The target is a protein from Acidobacteriota annotated as containing a valyl-tRNA synthetase tRNA-binding arm domain, and the sequence used here may be just one domain of it. The binding site spans a loop and the helical stretches on either side. The binder is an 82-residue helical minibinder.

Target sequence: MSHTIHEQRGRLEGRLREVEEKFERQLRERGFEPAQAELTALPGPLAKLYAEREELRADLEKLKAHP

Starting binder: SSMSEEEIKAKFDELLAKIQAKVAELEAKKAAGASQEELEAIVEELEDLFDEAWLTQIHHPPSPAALRILGKSAIIAYRILQ

The two are predicted to dock like this:
Amino acid sequence: MSHTIHEQRGRLEGRLREVEEKFERQLRERGFEPAQAELTALPGPLAKLYAEREELRADLEKLKAHP
Amino acid sequence: SSMSEEEIKAKFDELLAKIQAKVAELEAKKAAGASQEELEAIVEELEDLFDEAWLTQIHHPPSPAALRILGKSAIIAYRILQ
């Protein structure tokens, strides 16, 4: 089993799912649908979740480029 | 309240400039070895600016370029706190 890279990817994907669900939940609590997040400025707490989501997406892209 | 579209845009551009300046301050403080507590305080100021920008845009959505600046600023700020 390819352990280090596949285990790291699984961990990042799981964390990304958690962050995405929290971000979407908090968007809906403020009256936004997830697609609207790309069309509006974000208040501080949502900006933090946005940043976390983007960092996890970037980390996953790096793993795809450097297996 | 009864701000014109032009006044709303000018206010938003001013907030973007303040946000970028505060990110530069955060970067400088990190490089100077500021405590995590000091860096968190600067990020709290940034969060207030994000809130103000959000309230300002409620009647006039920002351009795609402005949204990229806001997103990049958030990414840089929270990366520094890590």
């Amino acid at each position: 089993m390819s352990h280090t890279i596949h285990e790291q990817r699984g961990r990042l994907e799981g964390r990304l799912r958690e962050v995405e669900e929290k971000f979407e939940r908090q968007l809906r609590e403020r009256g936004f649908e997830p697609a609207q997040a790309e069309l509006t400025a974000l208040p501080g707490p949502l900006a933090k979740l946005y940043a976390e989501r983007e960092e996890l997406r970037a980390d996953l892209e790096k793993l795809k480029a450097h297996p | 309240s009864s701000m014109s579209e032009e006044e709303i845009k000018a206010k938003f551009d001013e907030l973007l400039a303040k946000i970028q300046a505060k990110v530069a301050e955060l970067e400088a403080k990190k490089a100077a070895g500021a405590s995590q507590e000091e860096l968190e305080a600067i990020v709290e100021e940034l969060e207030d600016l994000f809130d103000e920008a959000w309230l300002t845009q409620i009647h006039h959505p920002p351009s795609p370029a402005a949204l990229r600046i806001l997103g990049k600023s958030a990414i840089i700020a929270y990366r520094i706190l890590q």

Every structure and outcome here comes from a computer model, with nothing measured in an assay. Each mutant is built from, and compared with, the best design so far, which we call the incumbent.

## Gln57→Arg

Gln57, on the binder's second helix, hydrogen-bonds to the target's Thr40 and rests against its Ala41. Scored against the incumbent, the Gln57→Arg mutant is predicted to bind far worse. The model cannot place it reliably, perhaps because arginine is too long to reproduce the amide's fit against the loop.

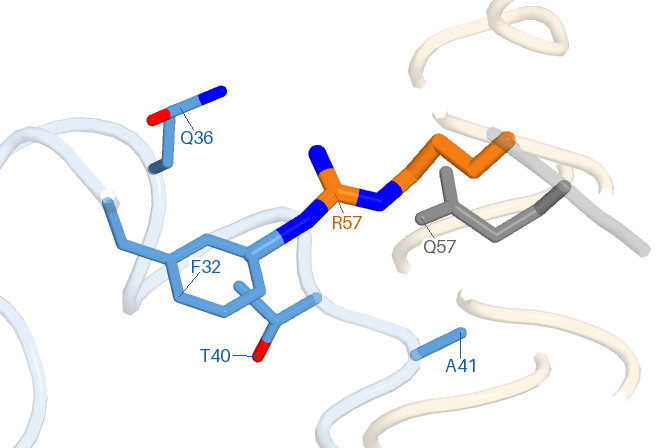
Gln57→Arg near target Thr40 and Ala41, with the old side chain gray, the new one orange and target residues blue. Throughout, dashed lines are the polar contacts of just the one model drawn; the text counts only contacts that most of the models share.

## Ala74→Arg and Arg79→Lys

On the binder's third helix, Ala74 meets target Ala47 and Arg79 forms a salt bridge with target Glu55. Carrying Ala74→Arg and Arg79→Lys, the binder is severely impaired in predicted binding. Its placement becomes uncertain. Crowding at 74 is plausible, but the two effects cannot be separated.

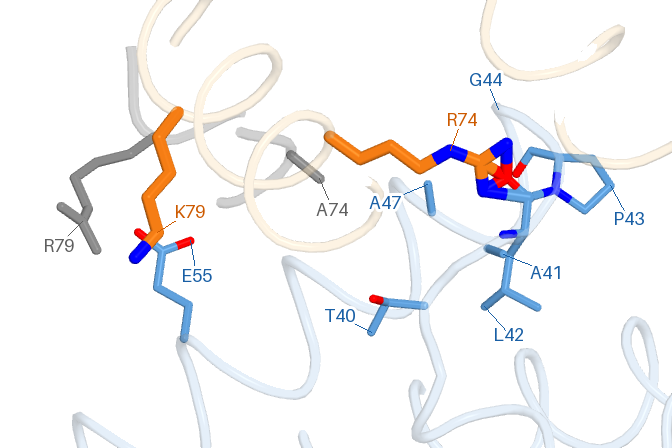
Ala74→Arg and Arg79→Lys, with target residues including Ala47 and Glu55.

## Pro62→Gly

Pro62 sits in a binder loop and just grazes target Leu39 and Ala41. With Pro62→Gly, the target is expected to find the binder a looser partner. No dependable complex emerges. Such light contacts explain little, though proline may help by stiffening the loop.

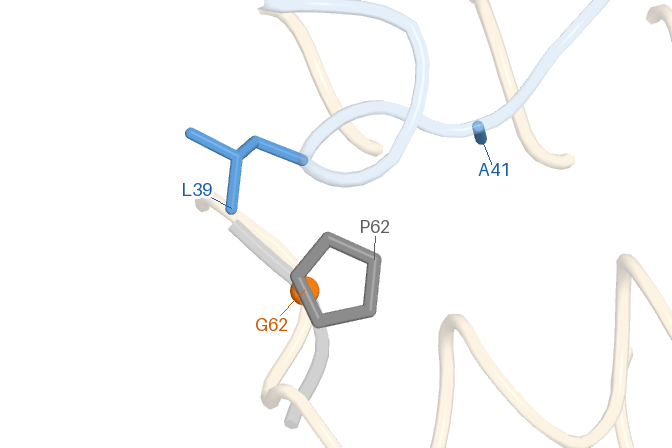
Pro62→Gly beside target Leu39 and Ala41.

## Trp54→Asn

The binder's Trp54, on helix two, lies against target Phe32, Ala41, Leu42 and Pro43. Trp54→Asn sharply reduces predicted binding. The model settles on no clear arrangement, probably because a small polar amide cannot cover the nonpolar patch as a broad ring does.

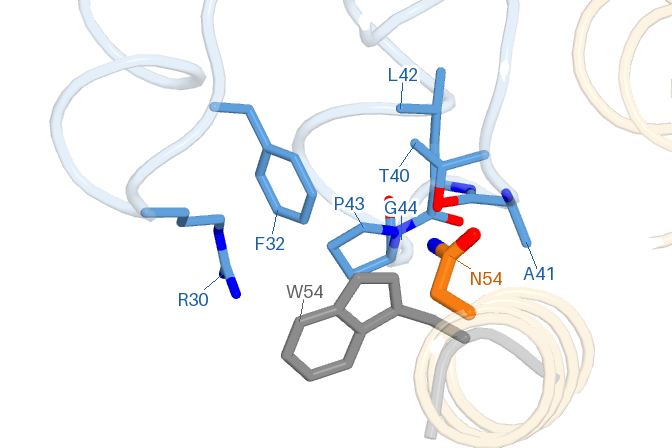
Trp54→Asn overlaid on the incumbent's pose, near target Phe32, Ala41, Leu42 and Pro43.

## Tyr78→Arg

Tyr78, on the binder's third helix, leans on target Lys48 and Ala51. Tyr78→Arg comes out as a large computed regression from the incumbent. The docking is unreliable. Losing the aromatic surface is a likely cause, and a positive charge near Lys48 may add to it.

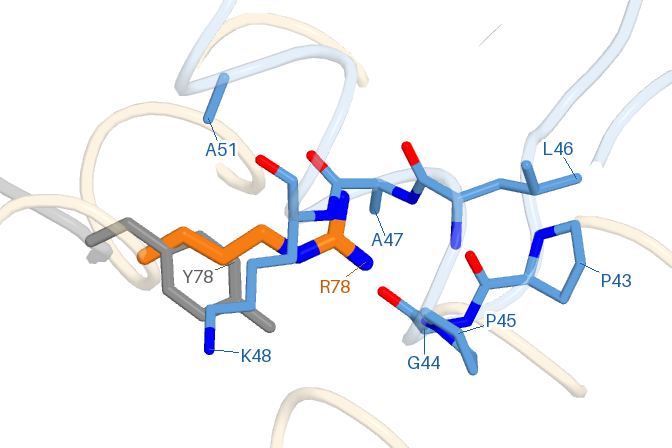
Tyr78→Arg overlaid on the incumbent's pose, near target Lys48 and Ala51.

## Glu47→Lys

The binder's Glu47, on helix two, touches target Gly44. Taken on its own, Glu47→Lys appears to strongly disfavor binding in the model. No trustworthy pose results. The new positive charge may be unwelcome near the target's Lys48.

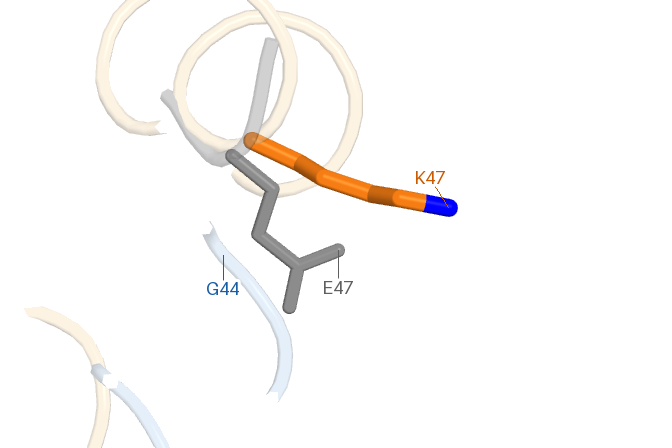
Glu47→Lys overlaid on the incumbent's pose, beside target Gly44.

## Ile58→Gly

Ile58, in a binder loop, makes no lasting contact with the target. The Ile58→Gly mutant is judged better in predicted binding and becomes the incumbent.

Gly58 makes no steady contact either, but binder Phe12 now reaches target Ala41, and binder Gln57 gains a hydrogen bond to that alanine's backbone. Removing the branched side chain may let its neighbors settle closer.

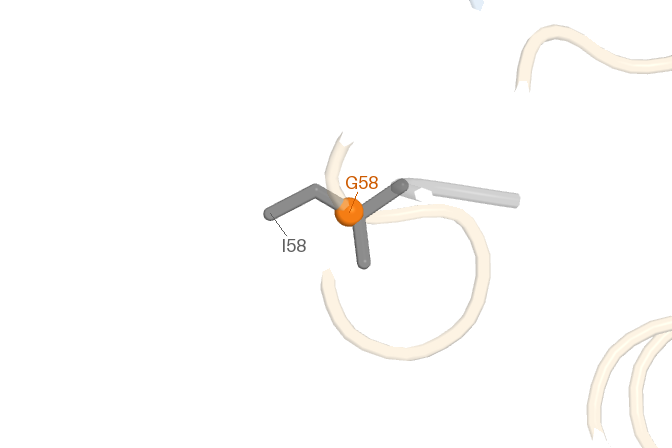
Ile58→Gly, with no target residue close enough to be drawn.

## Phe50→Ile

Phe50, on the binder's second helix, presses against target Ala47. Carrying Phe50→Ile, the binder is greatly impaired in modelled binding and has no well-defined position. Isoleucine is also hydrophobic, so the flat ring's shape and reach probably matter.

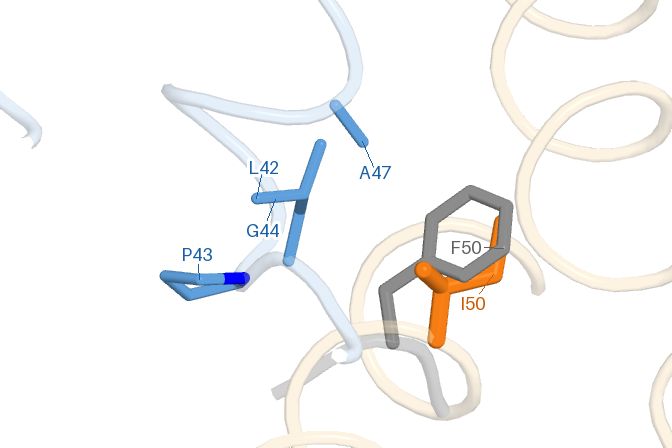
Phe50→Ile overlaid on the incumbent's pose, near target Leu42, Gly44 and Ala47.

## Glu47→Met

This mutation replaces the binder glutamate that touches target Gly44. With Glu47→Met, the target is predicted to find a tighter partner, and the mutant takes over as incumbent.

Met47 contacts both Gly44 and target Lys48, which also gains a salt bridge with binder Glu44. Binder Tyr78 trades Lys48 for target Glu52, and binder Ile75 reaches target Glu55. A flexible nonpolar chain likely suits the glycine and the hydrocarbon stem of Lys48 better than either charged residue does.

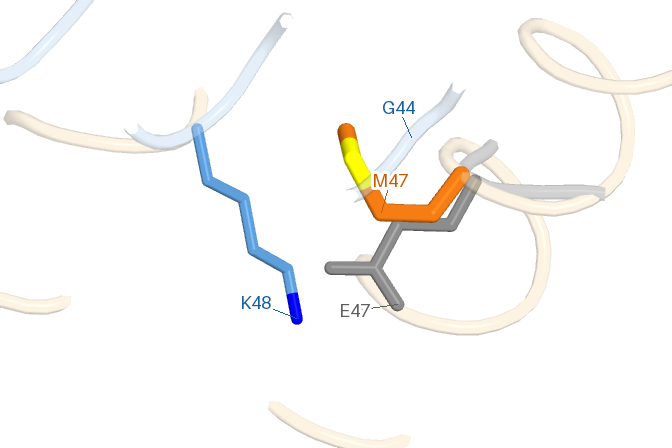
Glu47→Met beside target Gly44 and Lys48.

## Ala53→Gly and Arg79→Phe

Binder Ala53, on helix two, brushes target Ala41, while binder Arg79 lies against target Glu55 and pairs with its charge. Together, Ala53→Gly and Arg79→Phe cut predicted binding steeply, leaving the complex unresolved. Phenylalanine cannot form the salt bridge and glycine tends to weaken helices, so either could be responsible.

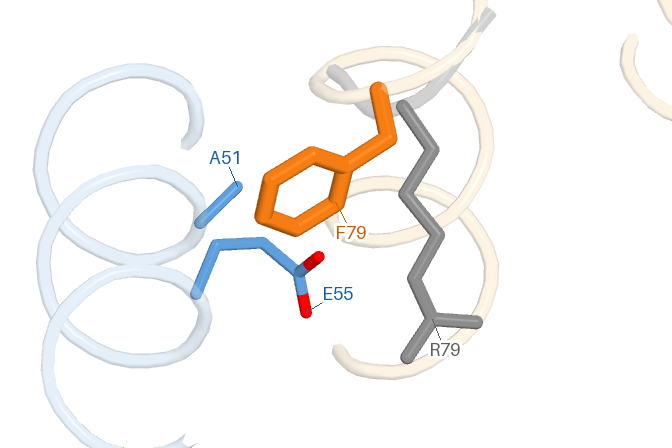
Arg79→Phe overlaid on the incumbent's pose, near target Ala51 and Glu55.

## Ala74→Trp

Binder Ala74 faces target Ala47, one small side chain against another. Ala74→Trp registers as a major predicted step back, with no convincing docking. As with arginine earlier, there is probably too little room between the helices for anything bulky.

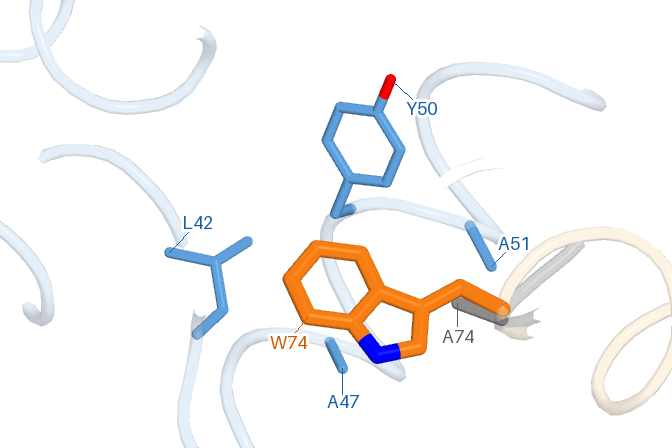
Ala74→Trp overlaid on the incumbent's pose, near target Leu42, Ala47, Tyr50 and Ala51.

## Glu44→Ser and Pro62→Asn

Binder Glu44, on helix two, holds the salt bridge to target Lys48, and binder Pro62 skims target Leu39, Thr40 and Ala41. Taken together, Glu44→Ser and Pro62→Asn appear to weigh heavily against computed binding.

The binder adopts a different pose, with Ser44 grazing target Gln8 and Asn62 hydrogen-bonding to target Lys22 and Gln26. The lost salt bridge, a looser loop or both could be behind the move.

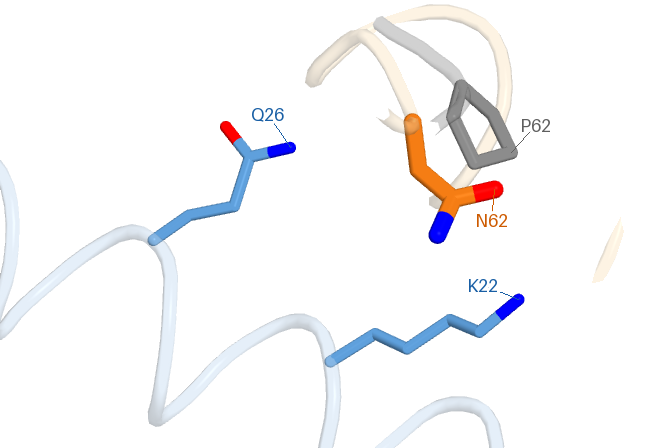
Pro62→Asn near target Lys22 and Gln26, with the incumbent overlaid on the mutant's pose.

## Trp54→Glu

In the incumbent, binder Trp54 covers target Leu42 and Pro43. The Trp54→Glu mutant is predicted to bind far worse. It docks differently, with Glu54 forming a salt bridge to target Arg15 but sitting near the like charge of target Glu18. Both polar replacements suggest that the original patch needs a large hydrophobic partner.

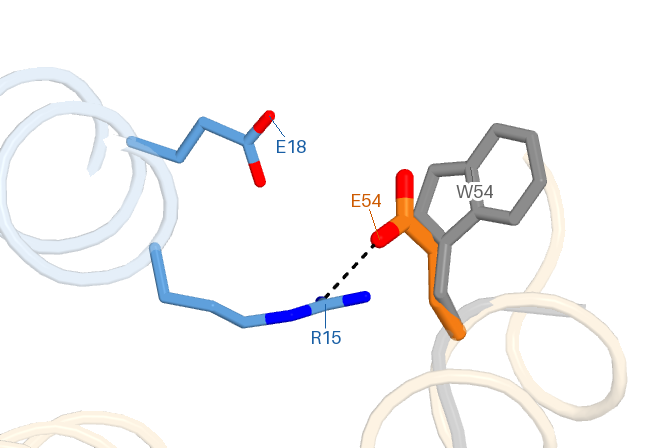
Trp54→Glu near target Arg15 and Glu18, with the incumbent overlaid on the mutant's pose.

## Gln36→Glu and Met47→Gln

On the binder's second helix, Gln36 has no consistent target contact, while Met47 rests on target Gly44 and Lys48. Carrying Gln36→Glu and Met47→Gln, the binder is badly impaired in predicted binding.

The pose shifts, and neither new residue keeps hold of the target. The salt bridge to Lys48 goes, as do binder Ile75's contact with Glu55 and binder Tyr78's with Glu52. This fits a nonpolar preference at 47, although Glu36 may contribute.

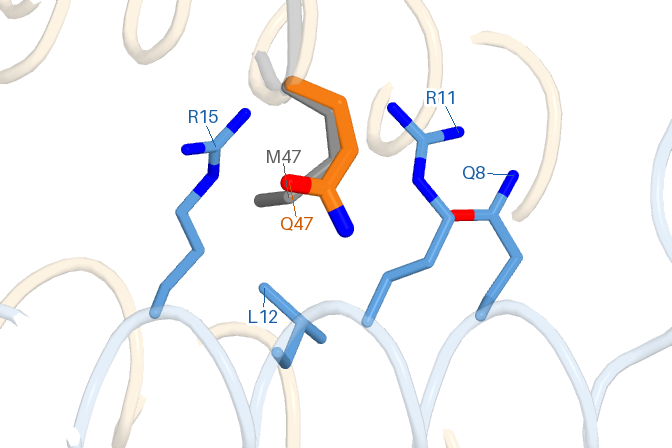
Met47→Gln near target Gln8, Arg11, Leu12 and Arg15, with the incumbent overlaid on the mutant's pose.

## Ala53→Leu and Tyr78→Glu

Binder Ala53 lightly touches target Ala41, and binder Tyr78 spans target Ala51, Glu52 and Glu55. With Ala53→Leu and Tyr78→Glu, the target is expected to find a much looser partner, and the placement is uncertain. Glutamate removes the ring, as arginine did, and brings negative charge to an acidic patch. Leucine might also crowd the target's loop.

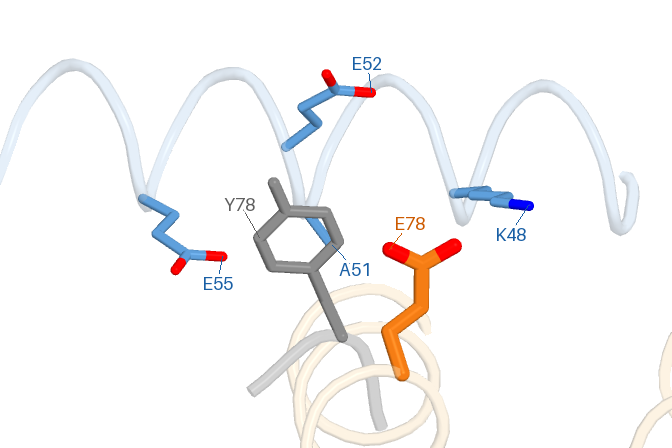
Tyr78→Glu near target Lys48, Ala51, Glu52 and Glu55.

## His59→Asp and Gly71→Lys

Binder His59, in a loop, has no steady target contact, and binder Gly71, on helix three, only just reaches target Tyr50. His59→Asp with Gly71→Lys greatly improves predicted binding, making this mutant the incumbent.

Lys71 lies along target Leu42 and Tyr50 and hydrogen-bonds to the backbone of target Ala37 and Thr40. It seems to fill an empty space, its stem meeting nonpolar surface and its amine reaching carbonyl oxygens. Asp59 still makes no steady contact, but neither mutation is tested alone, so the credit cannot be assigned.

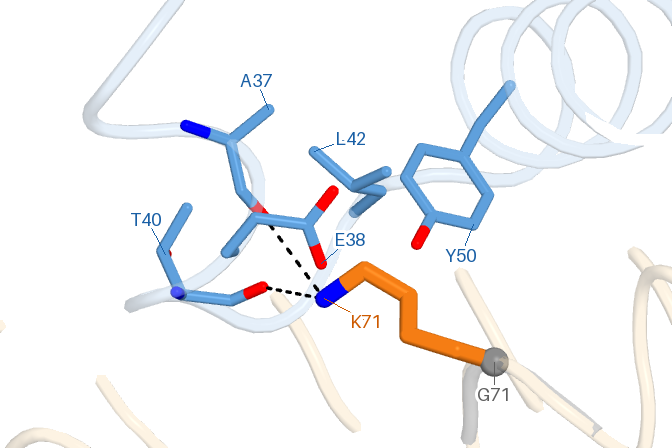
Gly71→Lys among target Ala37, Glu38, Thr40, Leu42 and Tyr50.

## Phe50→Tyr

Here a hydroxyl is added to the binder ring that sits against target Ala47. Phe50→Tyr is a large regression in computed binding.

Tyr50 of the binder contacts target Leu42, Gly44 and Ala47 and hydrogen-bonds to Leu42's backbone, while binder Trp54 gains a bond to target Ala41's backbone. However, binder Met47 loses Gly44 and Lys48, and the salt bridge to Lys48 breaks. Accommodating the hydroxyl may cost more than the new bonds repay.

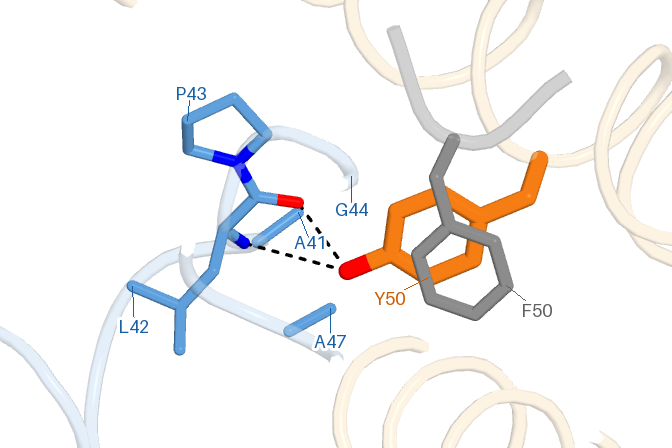
Phe50→Tyr near target Ala41, Leu42, Gly44 and Ala47.

## Ile75→Phe

Ile75, on the binder's third helix, nestles against target Ala51, Glu54 and Glu55. On its own, Ile75→Phe appears to strongly disfavor binding in the prediction. Phe75 keeps only Glu55, although binder Phe50 picks up target Gly44. The ring probably fits this spot less closely than the compact, branched isoleucine.

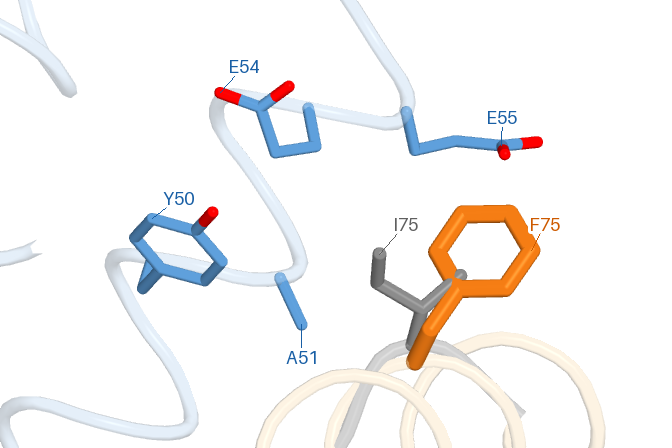
Ile75→Phe near target Tyr50, Ala51, Glu54 and Glu55.

## What this target wants

The best design carries Ile58→Gly, Glu47→Met, His59→Asp and Gly71→Lys, and is predicted to bind far better than the starting binder, with a confidently modelled interface.

Final binder: SSMSEEEIKAKFDELLAKIQAKVAELEAKKAAGASQEELEAIVEELMDLFDEAWLTQGDHPPSPAALRILKKSAIIAYRILQ

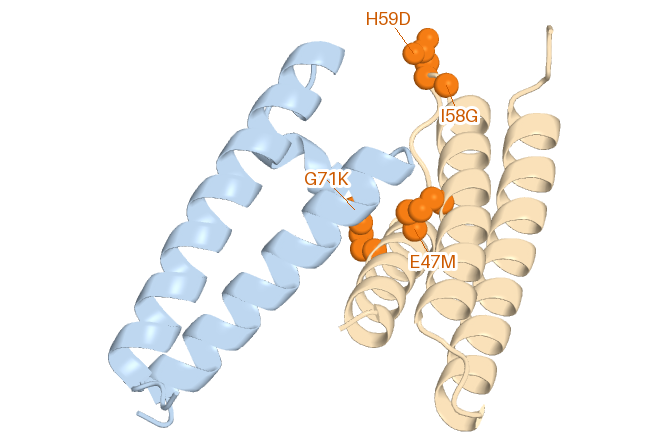
The final complex, with the target pale blue, the binder pale orange and side chains that differ from the start as orange spheres.

Around the target's loop, the predictions favor a large hydrophobic ring at binder position 54, glutamine at 57 for hydrogen bonds, and lysine at 71 (tested only alongside Asp59). In the binder's own loop, they prefer glycine at 58 and proline at 62. Binder Phe12, Asp51, Leu67 and Leu70 also make contacts but are untested.

Along the target helix from Gly44 to Glu55, the predictions favor close nonpolar fits from the binder: methionine at 47, phenylalanine at 50, a small alanine at 74, isoleucine at 75 and an aromatic ring at 78. Binder Glu44 and Arg79 add salt bridges to target Lys48 and Glu55, though neither is changed in isolation.

The modelled results argue against polar or charged residues at 47, 54 and 78, arginine at 57, and bulk at 74. Even conservative-looking swaps at 50 and 75 fare poorly, which suggests that shape matters here as much as hydrophobicity.